Researcher: The surface this antibody Fv covers is a run of charged and polar loops and short strands, with a hydrophobic patch at one side. It belongs to a bacterial Trm112 family protein.

The target is: MERVDPELVEILVCPKTRENVELASVEIVEKINQAISAKRIRNVDDQPVTEALQDGLIRDDGKIIYPIRDCIPVMLIGEGIPMDQLD

The starting design is: VH: EVKLDETGGGLVQPGRPMKLSCVASGFPFNSATENWVRQSPEKGLEWVAQIYGDGDDDETYYSDSVKGRFTISRDDSKSSVYLQMNNLRAEDMGIYYCTSKFKYTYYWGQGTLVTVSA VL: DVVMTQTPLSLPVSLGDQASISCRSSQSLKNYNGNSLLHWYLQKPGQSPKLLIYKASTRASGVPDRFSGSGSGTDFTLKISRVEAEDLGVYFCSQTLDYPYTFGGGTKLEIK

Modelled complex:
């Protein structure tokens, strides 16, 4: 199964703050997906996130993750997922 | 070559305002996060305020000691960041540095001295 | 607030010695992706701080390889394998995980 192009990840930035993003660890993606299946995750637009993430792009400070679905980064401000929902 | 030039410091009486400016060059300023950090003999290095790079809204954050009195702002067309300091107190005295985070690097200016004297 | 504690406060050395500086935080500095948001600076006399190491262990551009950072979570170390005269000054650790961002009190590296 193909994953997102690493060279694309290197040039992407947070659409809100312009800070760097990097691929989230497998562990973090699994934690988010568990919370998604438990219906505990909302995005920045306050919409329930119902589809599991294939991967994620986490901002350098670790506070927001952007989904990757079908190897396509979803780099929209409203689609960001606040990470403090995992606390 | 990256340069950050702070100006606007000097002597001010308690309760009075002062505005600091910082002009940046040598990196994409609109993609950088800007901070003010101050240094004093009594408290060492203290983070003061932050403003994120260009997005939908400028997001700002402040230390509790300056919240409500200081305002950080930026003008990307001039590659400049500002710190409006109102109601200055003796504990605000120190060297104020402009810092820019671009990618993984933090750049610092040379600082501007703020002296608050009763 | 995250408290950053540096030891020693003063570190006298001879040129060519190895030096080791410790920084401890009052809470974990790991972000959700497992990176420790701990940074090291050197402030030489009369200058502003300059970044040496970011994210605990990555050298900033132009920093000699005699500088290395290690540690994760709450305990961090900066090592200088062979101290040179240009390395003298005050070393600070800082964290950028939580607001307010905080700094250690500094470690003065000086000639004995």
């Amino acid at each position: 199964m193909e994953r997102v192009d690493p060279e694309l990840v290197e040039i992407l930035v947070c659409p809100k703050t312009r800070e760097n993003v990097e691929l989230a660890s497998v562990e973090i993606v699994e934690k988010i997906n568990q919370a998604i299946s438990a219906k505990r995750i909302r995005n920045v637009d306050d919409q329930p996130v119902t589809e599991a993430l294939q991967d994620g792009l986490i901002r350098d400070d670790g506070k927001i993750i952007y989904p990757i679905r079908d190897c396509i980064p979803v780099m929209l401000i409203g689609e960001g997922i606040p990470m403090d929902q995992l606390d | 070559e990256v340069k950050l030039d702070e100006t606007g410091g000097g002597l001010v009486q308690p309760g009075r305002p002062m505005k600091l400016s910082c002009v940046a060059s040598g990196f994409p300023f609109n993609s950088a996060t800007e901070n003010w950090v101050r240094q004093s003999p009594e408290k060492g290095l203290e983070w003061v305020a932050q403003i994120y790079g260009d997005g939908d809204d400028d997001e700002t954050y402040y230390s509790d000691s300056v919240k409500g009195r200081f305002t950080i702002s930026r003008d990307d067309s001039k590659s400049s960041v500002y710190l409006q300091m109102n109601n200055l107190r003796a504990e605000d005295m120190g060297i104020y540095y402009c810092t820019s985070k671009f990618k993984y690097t933090y750049y610092w200016g040379q600082g501007t001295l703020v002296t608050v004297s009763a | 607030d995250v408290v950053m504690t540096q030891t020693p406060l003063s570190l006298p050395v001879s040129l060519g010695d190895q030096a080791s500086i410790s920084c401890r935080s009052s809470q974990s500095l790991k972000n959700y992706n497992g990176n420790s948001l701990l940074h090291w600076y050197l402030q030489k006399p009369g200058q502003s701080p300059k970044l040496l190491i970011y994210k605990a262990s990555t050298r900033a551009s132009g920093v000699p390889d005699r500088f290395s950072g290690s540690g994760s979570g709450t305990d961090f170390t900066l090592k200088i394998s062979r101290v040179e005269a240009e390395d003298l000054g005050v070393y600070f650790c800082s964290q950028t995980l939580d607001y307010p961002y905080t700094f250690g009190g500094g470690t003065k590296l000086e000639i004995k």

Modeller: Every structure here is computed, so each effect on binding is a prediction, not a measurement. Numbering runs sequentially along each chain. Binder residues carry VH or VL, and unlabelled ones are the target's. Each trial is compared with the template, the best design so far.

Researcher: The first trial is VL Y32T, in CDR-L1. The tyrosine rests against target M83 and hydrogen-bonds to D87. What happens?

Modeller: It comes out far behind in the prediction, with no dependable placement on the target. Threonine keeps a hydroxyl but probably lacks the reach to serve both partners.

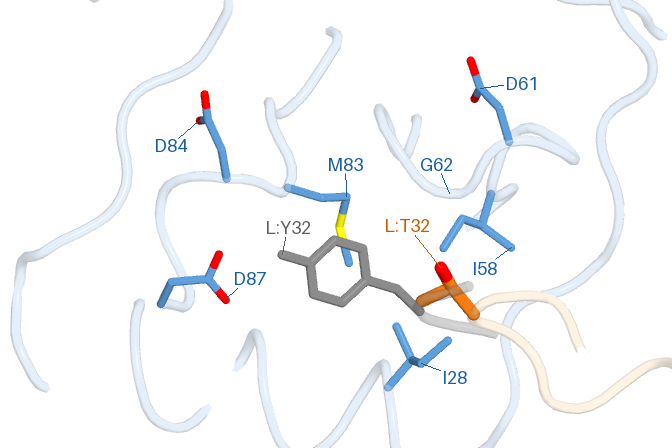
VL Y32T, with the old side chain gray, the new one orange and target residues, including I28, M83 and D87, blue. The close-ups each come from a single predicted structure, whose polar contacts are dashed; the discussion ignores those that don't recur across predictions.

Researcher: Next is VH G53L with VL N33F/L97H. The glycine grazes T17 and R18, and the leucine grazes K63. The asparagine hydrogen-bonds to E22 and the backbone of L23 and S25, and lies against A24 and I58.

Modeller: The predicted effect is strongly negative, and the binding geometry is uncertain. Phenylalanine cannot make the asparagine's hydrogen bonds, a plausible cost, though the other replacements may share the blame.

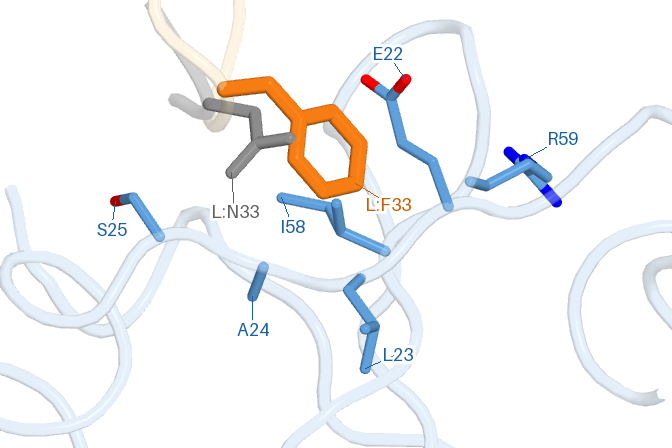
VL N33F laid onto the template's pose, near target E22, L23, S25 and I58.

Researcher: What about VH G53I/K103R? The glycine sits at the edge of T17 and R18, and the CDR-H3 lysine just reaches N20.

Modeller: That pair comes out behind. Arginine preserves the charge while isoleucine adds bulk to CDR-H2, but without a reliable complex the cause stays open.

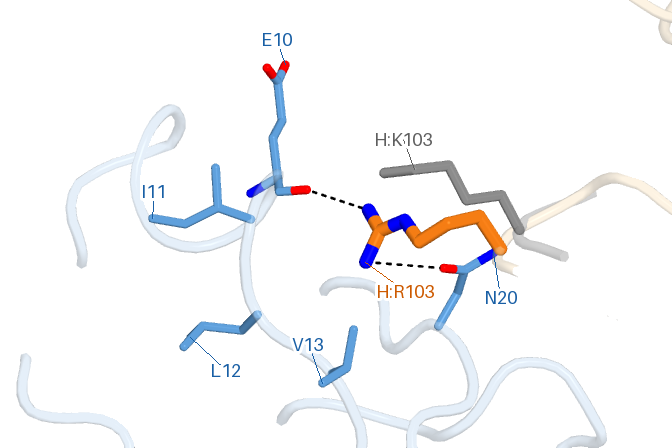
VH K103R beside target E10, V13 and N20.

Researcher: Suppose VH K103R comes with VL N35H. The lysine brushes N20, and the asparagine hydrogen-bonds to E22.

Modeller: The prediction is about level, so the template stays. Arginine hydrogen-bonds to N20 and the E10 backbone, and histidine keeps the bond to E22. Losses elsewhere may offset the gains, among them the bond from VH S31 to R18 and the salt bridge from VL K55 to E22.

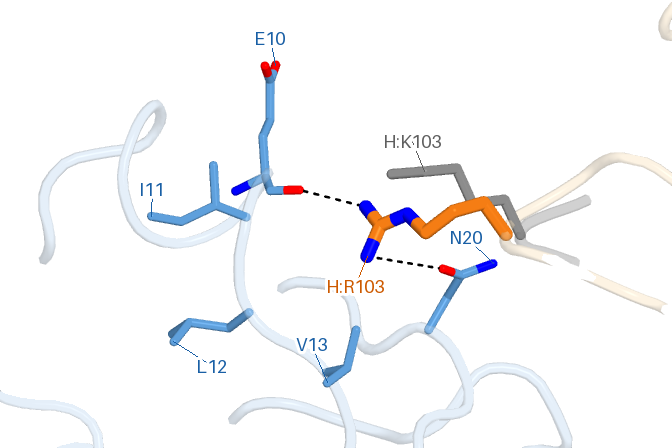
VH K103R with target E10, I11, L12, V13 and N20.

Researcher: And VH G53I alone, replacing the glycine that skims T17 and R18?

Modeller: It falls far behind in the prediction and finds no convincing pose. Such faint contacts don't explain that. In this template, the loop may need glycine's small size or backbone freedom.

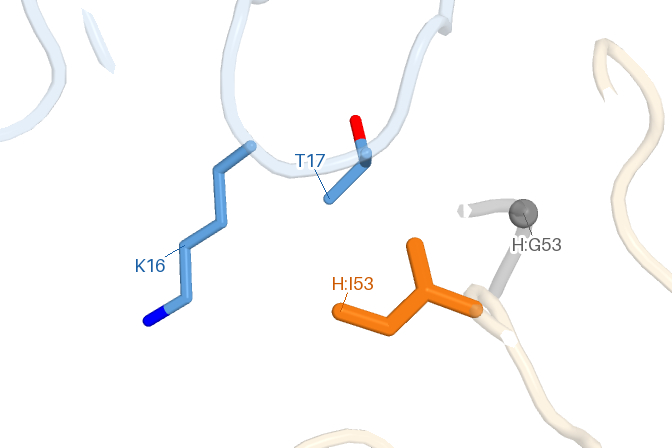
VH G53I superimposed on the template's pose, beside target K16 and T17.

Researcher: In VH S31E/E59Q, the serine lies against R18 and hydrogen-bonds to it, and the original glutamate forms a salt bridge with K16. How does that fare?

Modeller: The predicted effect is roughly neutral. The new glutamate hardly reaches R18, while glutamine stays against K16 without the charge pairing. The lost bonds therefore seem to contribute little.

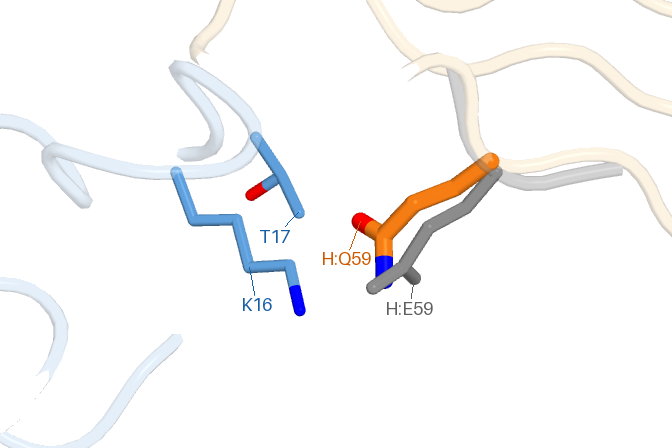
VH E59Q next to target K16 and T17.

Researcher: What does VH K103G do, where the lysine has only a glancing contact with N20?

Modeller: Its predicted effect is large and negative, leaving the pose unresolved. The contact alone can't account for it. Glycine may loosen CDR-H3 and unsettle the neighbouring residues that meet the target.

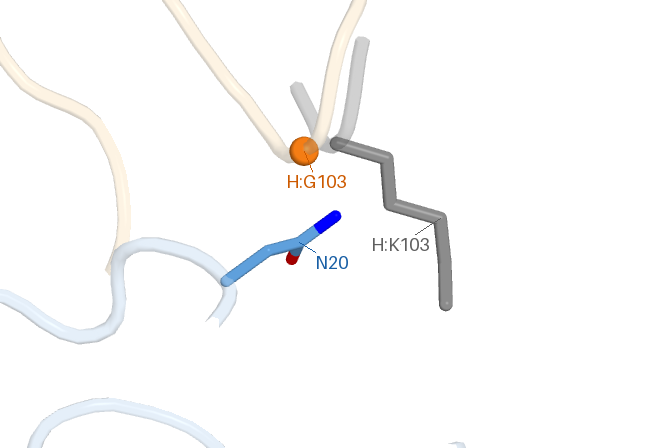
VH K103G near target N20.

Researcher: Now VH Y104N with VL L37K. The tyrosine leans on N20 and D60, and the leucine on D61.

Modeller: This one comes out behind, with no trustworthy picture of its contacts. Lysine might seem suited to those acidic residues, but the pair gives up an aromatic ring and a hydrophobic side chain, and either loss could matter.

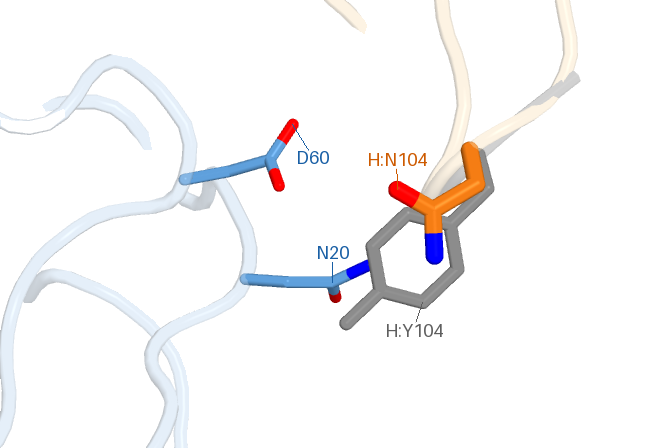
VH Y104N laid onto the template's pose, with target N20 and D60.

Researcher: Take VH Y52W/K101N with VL N35S. The tyrosine touches T17 and E19, the lysine forms salt bridges with E19 and D60, and the VL asparagine bonds to E22.

Modeller: The prediction puts it behind and cannot place it firmly. Removing a positive charge from an acidic patch is one likely cost, though the larger ring and shorter serine can't be excluded.

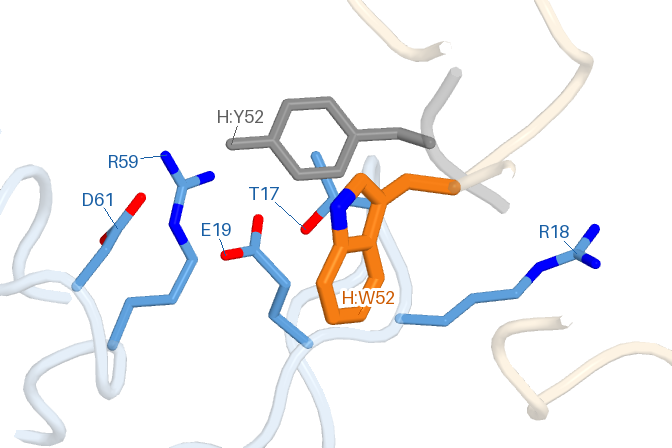
VH Y52W among target T17, E19, R59 and D61.

Researcher: How about VH G53Y/Y104Q with VL L97R? The glycine lightly meets T17 and R18, the tyrosine covers N20 and D60, and the leucine brushes K63.

Modeller: The predicted effect is strongly negative, with no settled arrangement. That echoes the earlier trials adding bulk at VH G53 or an amide at VH Y104, but it isolates neither.

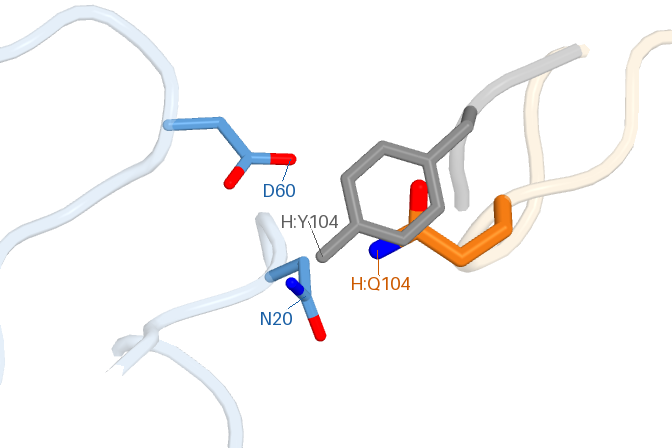
VH Y104Q facing target N20 and D60.

Researcher: Next comes VH N30D with VL N31I/N35H. VH N30 grazes R18, VL N31 bonds to the D60 backbone and touches G62, and VL N35 bonds to E22.

Modeller: It comes out ahead in the prediction and becomes the template, carrying all three replacements. Isoleucine lies against D61 and G62, histidine keeps the E22 bond, and aspartate still only grazes R18. VL Y32 gains contact with L86, while VL K55 loses its bridge to E22. Closer CDR-L1 packing may be the benefit, though no single replacement can take the credit.

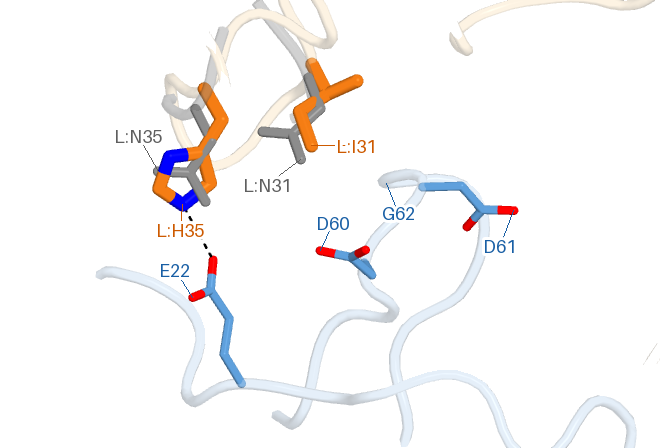
VL N31I/N35H with target E22, D60, D61 and G62.

Researcher: On that template, what about VH S31G with VL Y32P/H35N? The serine bonds to R18 and the histidine to E22. The tyrosine now contacts I28, K31, M83 and L86, and hydrogen-bonds to D87 and the backbone of L86 and D87.

Modeller: The predicted effect is negative. Proline retains only the contacts with I28 and M83, while glycine and asparagine scarcely reach R18 and E22. Hydrogen bonds disappear at all three sites, which probably explains the decline.

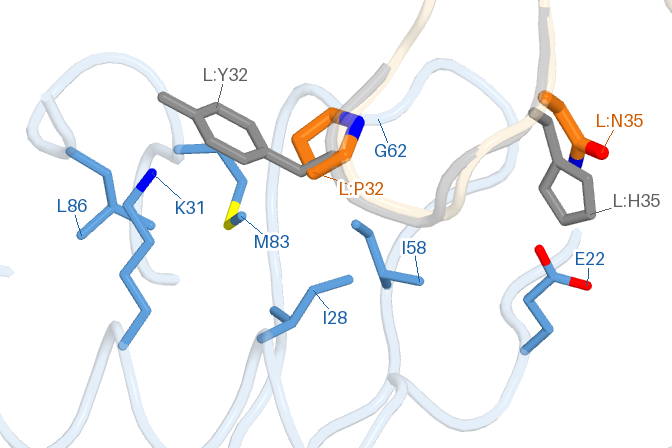
VL Y32P/H35N near target E22, I28, K31, M83 and L86.

Researcher: Then VH Y52K/K103R. The tyrosine sits against T17 and E19, and the lysine bonds to N20 through its own backbone.

Modeller: The pair comes out ahead, and both enter the template. VH K52 keeps the packing and forms salt bridges with E19 and D61, although it approaches the positive R59 and VH K101 loses its bridge to E19. VH R103 adds packing and a side-chain hydrogen bond to N20. A better charge match plausibly helps, but the two contributions aren't separated.

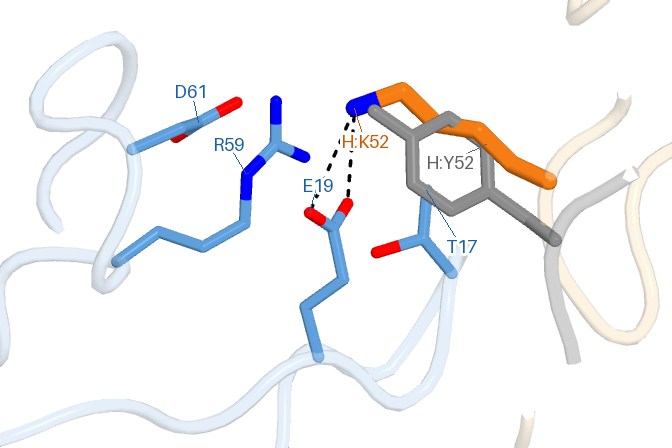
VH Y52K amid target T17, E19, R59 and D61.

Researcher: What follows from VH Y104R alone? In this template the tyrosine rests on N20.

Modeller: It comes out far ahead in the prediction and is carried forward. Arginine lies along N20 and D60 and forms a salt bridge with D60. It probably supplies both reach and complementary charge, which the earlier amides could not. Elsewhere, VL K55 gains a bond to the D60 backbone and the VH G55 backbone bonds to K16. VH K52 loses its E19 bridge but also its closeness to R59.

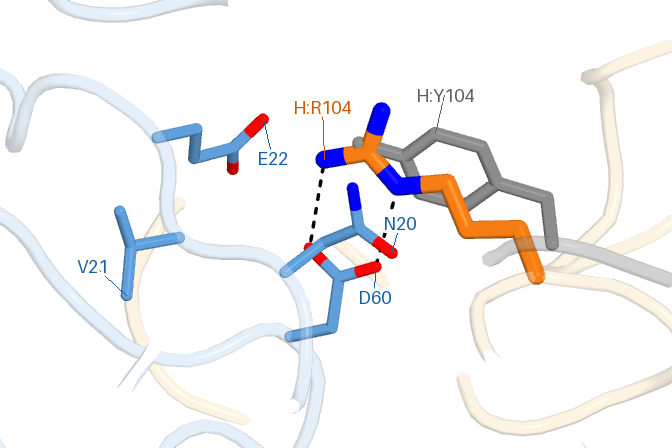
VH Y104R alongside target N20, V21, E22 and D60.

Researcher: Consider VH R103T/R104L with VL H35K. VH R103 touches N20 and bonds to the R18 backbone, VH R104 meets N20 and pairs with D60, and the histidine lies against E22 and bonds to it.

Modeller: The prediction leaves it far behind, without a credible pose. Leucine cannot form the D60 salt bridge and threonine has little reach, both likely costs. The lysine's share is unknown.

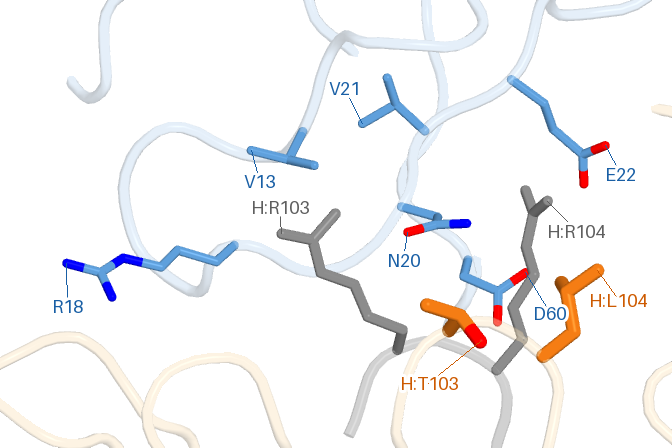
VH R103T/R104L with target R18, N20, E22 and D60.

Researcher: Now VH G53I comes with VL S57T. Neither original residue has a lasting contact with the target in this template.

Modeller: There is essentially no predicted change, and neither is kept. Isoleucine settles against T17 and R18, while threonine stays out of contact. CDR-H2 trades partners: VH D54 switches from R18 to K16, VH D56 lets go of K16, and VH K52 regains E19. The revised interface may accommodate bulk that the starting one could not, although a role for threonine isn't excluded.

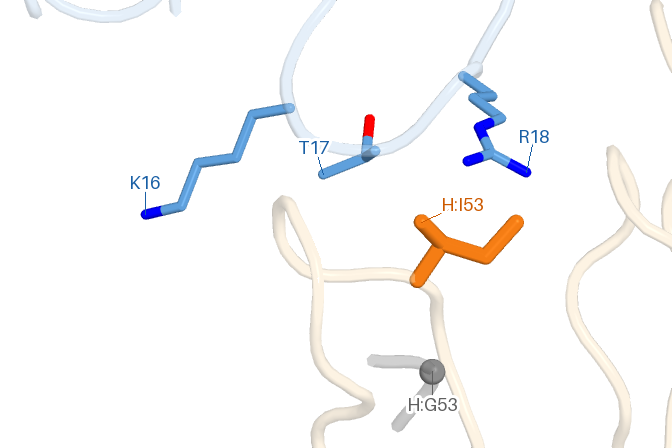
VH G53I by target K16, T17 and R18.

Researcher: And VL Y32L? Here the tyrosine lies on I28 and M83 and hydrogen-bonds to both the side chain and backbone of D87.

Modeller: The predicted effect is strongly negative. Leucine still meets I28 and M83, but the D87 bonds vanish, as do the bridge from VH D56 to K16 and the packing of VH R104 against D60. Hydrophobic contact alone appears insufficient here.

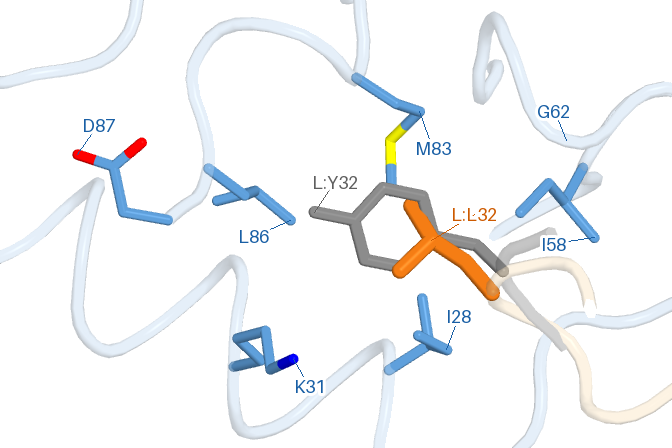
VL Y32L surrounded by target I28, M83, L86 and D87.

Researcher: What about VH E34M with VL L97K, where neither original residue consistently touches the target?

Modeller: It comes out about even, and the template is unchanged. VH R104 gains a bond to the V21 backbone, but neither new side chain engages the target steadily, which probably explains the lack of effect.

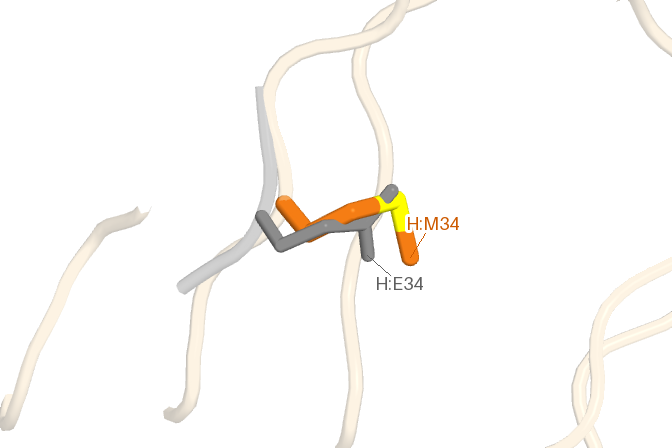
VH E34M, with no target residue close enough to be drawn.

Researcher: Which design stands best overall?

Modeller: The one carrying VH N30D/Y52K/K103R/Y104R and VL N31I/N35H. It comes out far ahead of the start in the prediction, and its interface is modelled with confidence.

Its sequence is: VH: EVKLDETGGGLVQPGRPMKLSCVASGFPFDSATENWVRQSPEKGLEWVAQIKGDGDDDETYYSDSVKGRFTISRDDSKSSVYLQMNNLRAEDMGIYYCTSKFRRTYYWGQGTLVTVSA VL: DVVMTQTPLSLPVSLGDQASISCRSSQSLKIYNGHSLLHWYLQKPGQSPKLLIYKASTRASGVPDRFSGSGSGTDFTLKISRVEAEDLGVYFCSQTLDYPYTFGGGTKLEIK

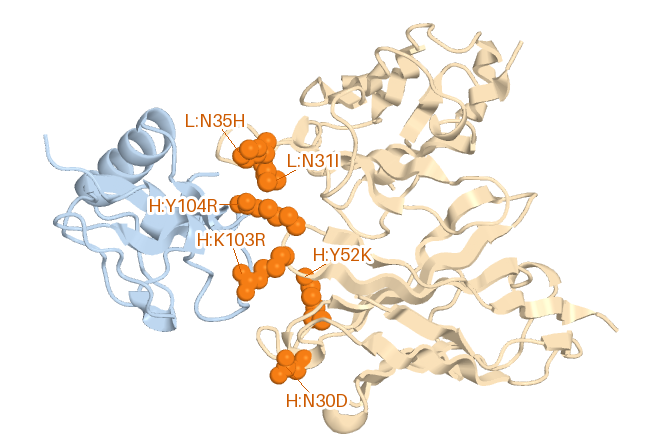
The whole final complex, with the target pale blue, the binder pale orange and side chains that differ from the start as orange spheres.

Researcher: So what does this target want from a binder?

Modeller: The predictions favor long, positive side chains facing N20 and the acidic group of E19, D60 and D61. The clearest case is VH R104, which combines packing with a salt bridge to D60. VH K52 and VH R103 are supported as a pair, and VL K55 also pairs with D60. The basic K16 and R18 meet the opposite charge, in VH D56 and VH D54.

In CDR-L1, they favor tyrosine at VL 32, which both covers I28 and M83 and hydrogen-bonds to D87. They also appear to favor a hydrophobic VL I31 against D61, a small amide at VL N33 that bonds to E22 and the target backbone, and a hydrogen-bond partner for E22 at VL H35, though that evidence comes from combined replacements.

The clearest things to avoid are threonine or leucine at VL 32 and glycine at VH 103. Combinations that put an amide or leucine at VH 104, or phenylalanine at VL 33, also fall behind. Bulk at VH 53 calls for caution: its predicted effect ranges from strongly negative to neutral, depending on the surrounding design.